Side-chain swaps in a nanobody designed against an Odoribacteraceae DUF4251 domain-containing protein

Target sequence: MKLFLLTLSLFIYLIVSGQTDKTRILTEFRHTQEIVESGKFRIDIHIATPLNGMNIAVDSAWIAIDGEKACGYLPYYSSGYSFPRLGAKGINFDNMPFNKSLKIKGRNDKKSLKYSFGIVGKNDIYRIQMDIQYDGRCYIYITSNNHSPISYVGDIIKSDRSD

Starting nanobody (VHH) sequence: QVQLQESGGGLVQAGGSLRLSCAASGSIFGIYVMGWYRQAPGKLRELVAAIFQSGREFYADSVKGRFTISRDNAKNTVYLQMNSLKAEDTAVYYCNAAKFTDDEFTDYWGQGTQVTVSS

A model of the two together, with the target as the first chain:
């Protein structure tokens, strides 16, 4: 009797815990999706990874989406280098128009968003592909006509709408 | 498949003008921007000017106020009007079209047209 009640209680606890985790993830995904679909959001970027290079901590890097226009600044590192190029001014676009592709990837509690667009920057035409996780973590891959590919990691700023 | 044909290059005196043309043909749906790059001997290729489907224009700082990009949608042709030309504008000019359809990026390039500015 006592052992059966203990095992039943543990089993019910594990089921409830698993459903609560899925509900949290689905709720976070909906919130992230609403932010992205609003067309007004900012990504703060803190890691850059050049092609065949190491992860580099960065600060003051970001992408801001505002409707059909975007701004951004991302420091640039050439393939195999860990220091900024003196001749490169970074990836920089200022209030430039773009057209996006936004798709949901995965199912249920494994969903993410694929957000892709091309944009004219100060020094090149850039192709930007973002994988946005349920919690707002962004994996960003950038290619261009004149520069080697580079990856970034950042997070969507989730503002408190209490005011 | 997109084909780009440049024309209008040549030899011109400093202070002179030239007009480059880039005619696009083939599967042009999904081209979101067209523009011009240039490459001088011993230098890296650089973006010069671009024009969006909306008609919005972009210019590199080195050419602002001297160059004007435009498009004729009926002819699928982009033009670069180059005024007040300087020796440092001497380069091969390449037309580029950037296409984005079905989550796929594709870029197309012209063969290049030589611009030579003599002093």

The site consists mainly of target strands, including residues 94–103, 114–120 and 125–129, together with loop residues 121–124, N145 and N146. The nanobody meets it with all three CDRs and part of its framework. Numbering is sequential along each chain, rather than by an antibody scheme. All structures, and the effect of every swap, come from computation rather than measurement. Each design is made from, and compared with, the best design so far.

Design 1. F105Y adds a hydroxyl to a CDR3 ring that rests against target F117, R127 and Q129. The swap is predicted to weaken binding greatly. No reliable bound arrangement emerges, so the cause is uncertain, but the ring's surroundings may not accommodate an extra polar group.

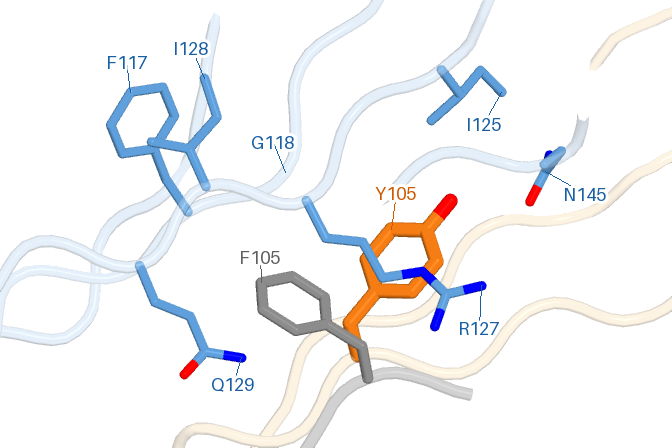
F105Y near target F117, R127 and Q129, with the old side chain gray, the new one orange and target residues blue. In every panel, a dashed line is a polar contact in that particular model; only those that persist from model to model count as bonds in the text.

Design 2. F105L replaces the same ring, beside target F117, R127 and Q129, with a smaller, branched side chain. Predicted binding is sharply reduced. The nanobody again cannot be placed with confidence, which suggests that hydrophobicity alone does not substitute for a flat ring.

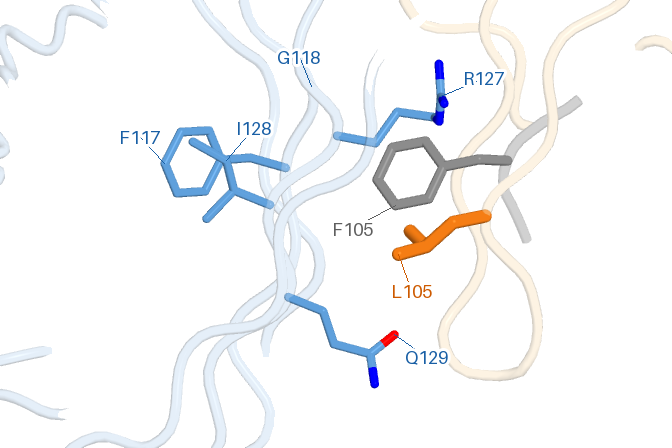
F105L with target F117, G118, R127 and Q129.

Design 3. D103L removes a CDR3 carboxylate that hydrogen-bonds to target S101 and forms a salt bridge with target K103. This design scores far below the starting nanobody. Leucine still touches K103 but can make neither polar interaction, a likely cost on this patch of serines and lysines.

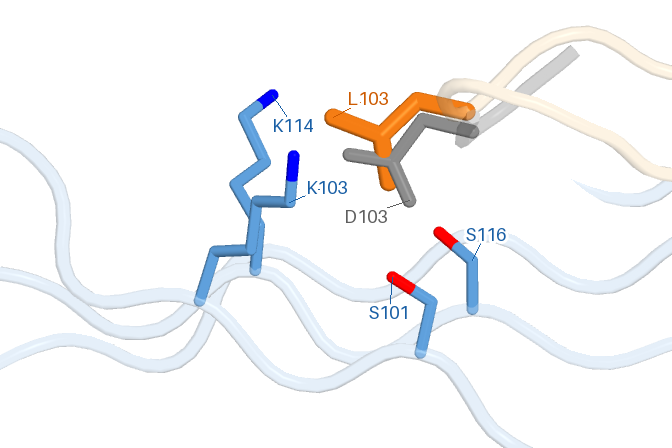
D103L with target S101, K103, K114 and S116.

Design 4. D107N neutralizes a CDR3 residue that forms a salt bridge with target R127. The swap is expected to enhance affinity, and it is carried forward. Asparagine hydrogen-bonds to target N145 instead, while binder D61 loses its salt bridge with target K122. An amide can both donate and accept hydrogen bonds and may suit N145 better, though these contacts do not fully explain the gain.

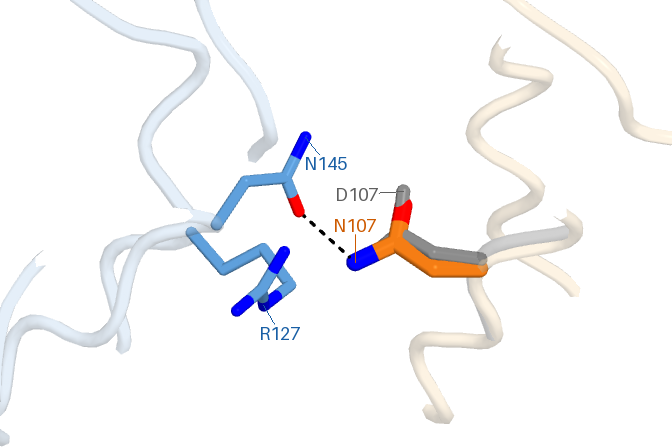
D107N with target R127 and N145.

Design 5. F58L shrinks a CDR2 side chain that covers target M96, V120, G121 and K122. It is predicted to be very harmful. The modelled complex becomes uncertain, perhaps because leucine cannot span the methionine, valine and adjoining loop as the ring does.

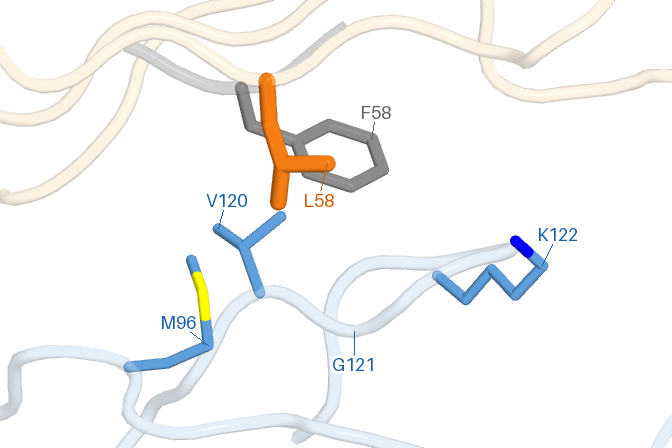
F58L with target M96, V120, G121 and K122.

Design 6. A98Y puts a large ring at a CDR3 position where alanine only grazes target I125. The design scores far below the best design so far. It yields no dependable binding geometry, and crowding is a plausible cause.

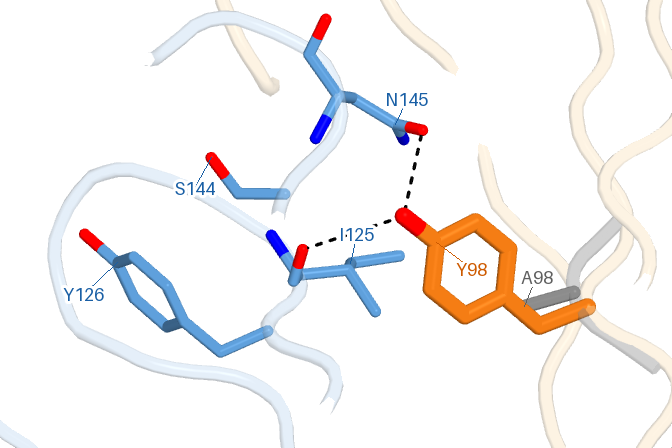
A98Y with target I125, Y126, S144 and N145.

Design 7. D103G removes the aspartate side chain, which now lies against target K103 and K114 and forms a salt bridge with the latter. Predicted binding is reduced. Glycine only brushes target S101 and K103. As with leucine, the missing charge probably matters, and glycine may also loosen the loop.

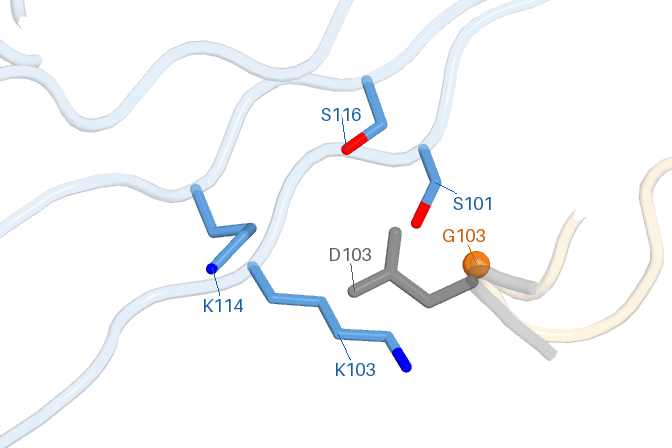
D103G with target S101, K103, K114 and S116.

Design 8. F105Q places a flexible amide where the ring now contacts target S116, F117, G118, R127 and Q129. The swap is expected to reduce affinity substantially. Glutamine retains only a faint contact with R127. Binder Y32 and F100 gain contacts with target N99, and F100 shifts from target S101 toward F117, but this apparently cannot compensate. Together, the three replacements suggest a need for phenylalanine's particular shape and nonpolar edge.

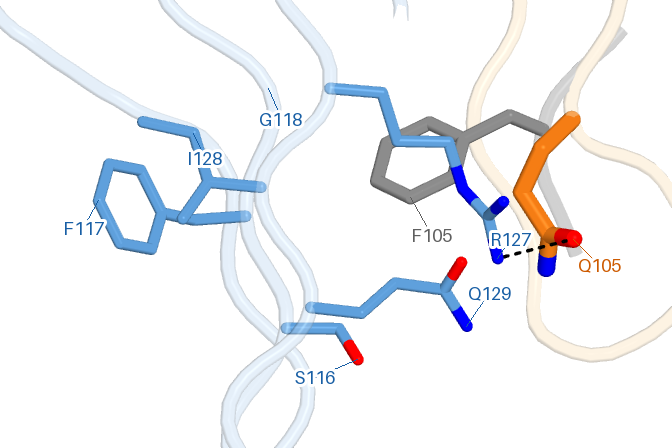
F105Q with target S116, F117, G118, R127 and Q129.

Design 9. F100A trims a CDR3 ring lying over target S101 and S116 to a methyl group. A large loss of binding is predicted. No convincing complex is obtained. The ring may supply a broad contact surface over these small residues that alanine cannot.

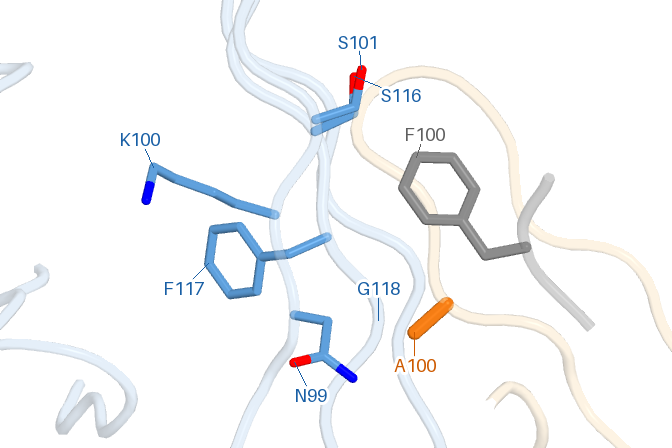
F100A overlaid on the earlier design's pose, with target N99, K100, S101 and S116.

Design 10. F100E exchanges that ring, over target S101 and S116, for an acidic side chain. This design scores far below the best design so far. Its placement is also unresolved. Although serines can hydrogen-bond to a carboxylate, both swaps at this position suggest that aromatic coverage matters more.

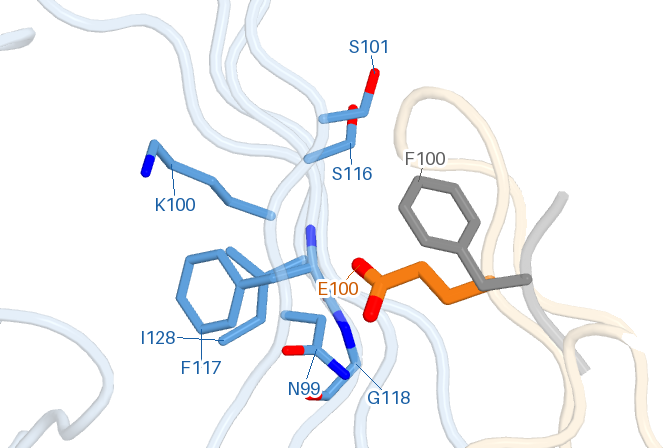
F100E overlaid on the earlier design's pose, with target K100, S101, S116 and F117.

Design 11. F52W enlarges a CDR2 ring that sits against target M96, P97 and V120. Predicted binding is essentially unchanged, and the swap is not kept. Tryptophan touches the same three residues, while binder F100 loses contact with target S116. The patch seems to accept extra bulk without rewarding it.

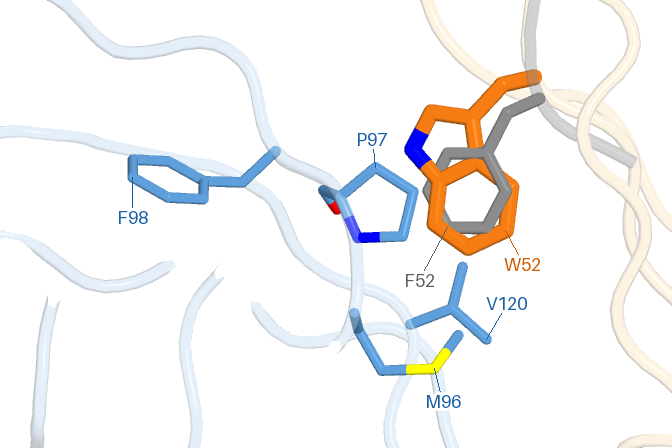
F52W with target M96, P97, F98 and V120.

Design 12. A98D introduces a carboxylate in place of the alanine that lightly touches target I125. It is predicted to strengthen binding and joins D107N in the best design so far. Aspartate contacts I125 and forms a salt bridge with target R127, which lost its earlier acidic partner at binder position 107. That pairing probably outweighs two lost contacts, binder Y37 with target I125 and binder F105 with target S116.

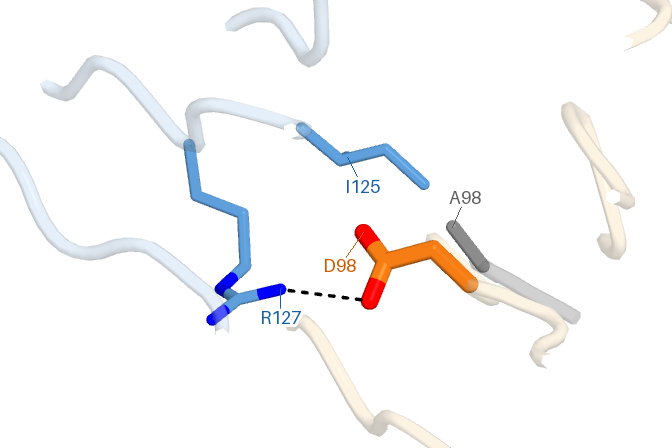
A98D with target I125 and R127.

Design 13. Y32R replaces a CDR1 ring resting on target G118 with a long, positive side chain. Predicted binding is greatly reduced. Arginine finds no lasting partner, and binder F58 loses contact with target G121. Glycine leaves the strand's backbone exposed, which likely suits a flat ring better than a flexible, charged chain.

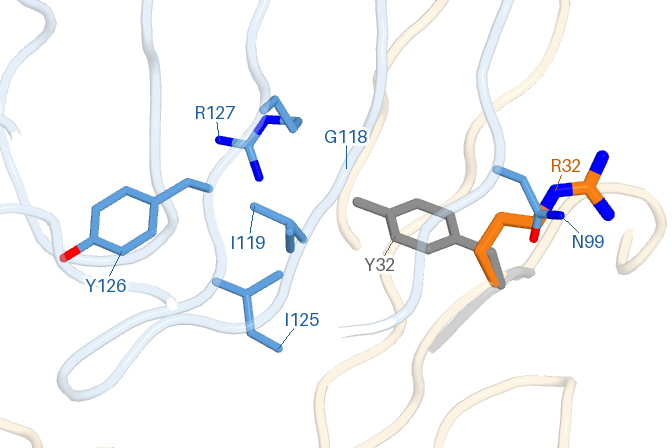
Y32R with target N99, G118, I119 and R127.

Design 14. S54L adds hydrophobic bulk at a CDR2 position with no consistent target contact. The swap is predicted to be harmless but brings no gain, so serine stays. Leucine also fails to engage the target, which probably explains the indifference.

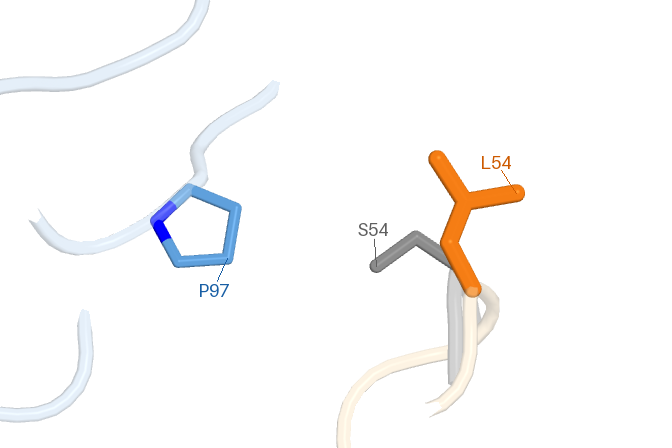
S54L with target P97.

Design 15. D98L substitutes a similarly shaped, nonpolar side chain for the aspartate that touches target I125 and pairs with target R127. It is expected to reduce affinity. Leucine still meets R127, and binder Y37 and L47 gain contacts with I125, but the salt bridge is gone. This supports charge, rather than added size, as the source of aspartate's advantage.

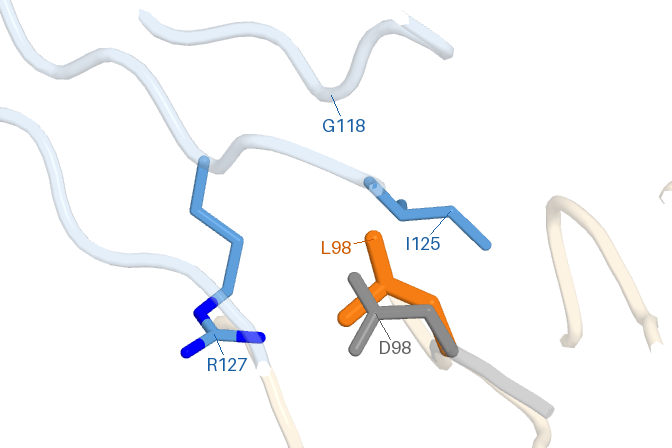
D98L with target G118, I125 and R127.

Design 16. F52Y adds a hydroxyl to the CDR2 ring against target M96, P97 and V120. Predicted binding is improved, and the swap is retained alongside D107N and A98D. Tyrosine preserves all three contacts and adds hydrogen bonds to the backbone of P97 and V120, while binder D103 gains one to target S116. Since the bulkier tryptophan made no difference, the backbone bonds are the likely benefit.

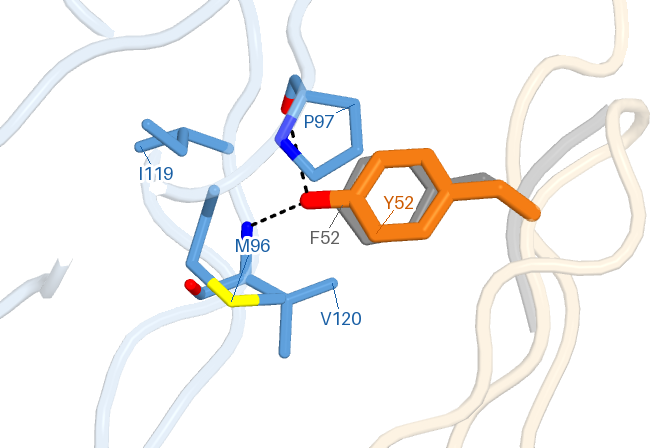
F52Y with target M96, P97, I119 and V120.

Design 17. R56K alters a CDR2 arginine that hydrogen-bonds to the backbone of target N95, touches target P97 and lies near the like charge of target K69. The design scores about level with the best design so far, and arginine stays. Lysine contacts target M96 and P97, with neither the hydrogen bond nor the close approach to K69. These changes may offset each other.

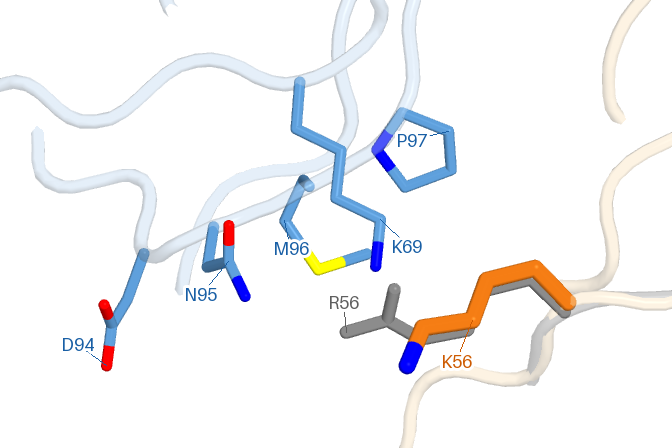
R56K with target K69, N95, M96 and P97.

Design 18. D98E lengthens by one carbon the acid paired with target R127. No appreciable change in affinity is expected, and aspartate is retained. Glutamate keeps the salt bridge, touches target I125 and hydrogen-bonds to target N145. Binder D61 and F105 also regain contacts with target K122 and Q129, respectively. These additions bring no evident benefit, suggesting that the shared negative charge is what counts.

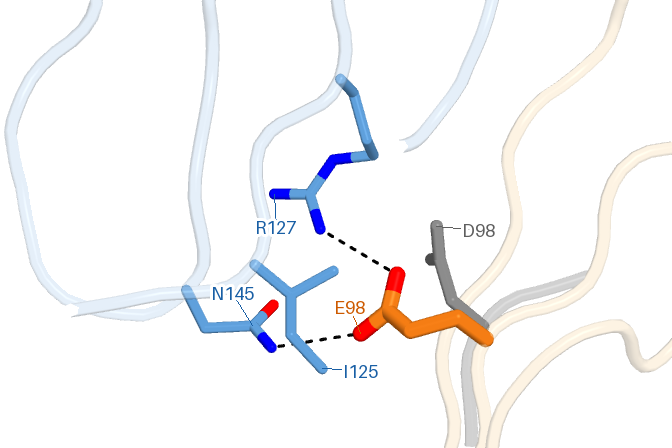
D98E with target I125, R127 and N145.

Design 16 is the best overall, combining F52Y, A98D and D107N. It scores far above the starting nanobody, and its interface is predicted with confidence.

Final sequence: QVQLQESGGGLVQAGGSLRLSCAASGSIFGIYVMGWYRQAPGKLRELVAAIYQSGREFYADSVKGRFTISRDNAKNTVYLQMNSLKAEDTAVYYCNADKFTDDEFTNYWGQGTQVTVSS

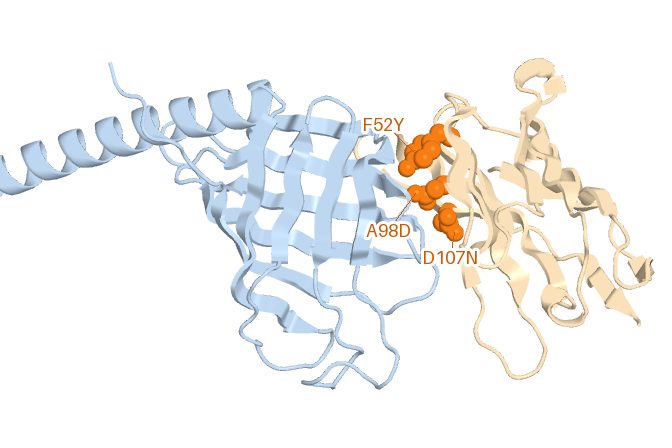
The final complex, with the target pale blue, the nanobody pale orange and the side chains that differ from the start as orange spheres.

For this target, the predictions favor aromatic rings laid across the strands. Binder Y32 covers target G118, F58 covers M96 and V120–K122, F100 covers K100, S101 and S116, and F105 covers F117, G118 and R127. Every replacement tried at these four positions is predicted to be very harmful. Binder position 52 accepts all three aromatics tested but favors tyrosine, whose hydroxyl can reach the target backbone.

Among polar contacts, the predictions favor an acid at binder 98 for target R127, aspartate at binder 103 for the serine and lysine patch, and asparagine at binder 107 for target N145. Framework residues Y37, R45, L47 and W109 engage the target loops, though their importance is untested. Binder positions 54 and 56 tolerate the single swap tried at each. The changes to avoid are removing the rings, adding a hydroxyl at 105, placing a bulky ring at 98, and stripping the charge from 98 or 103.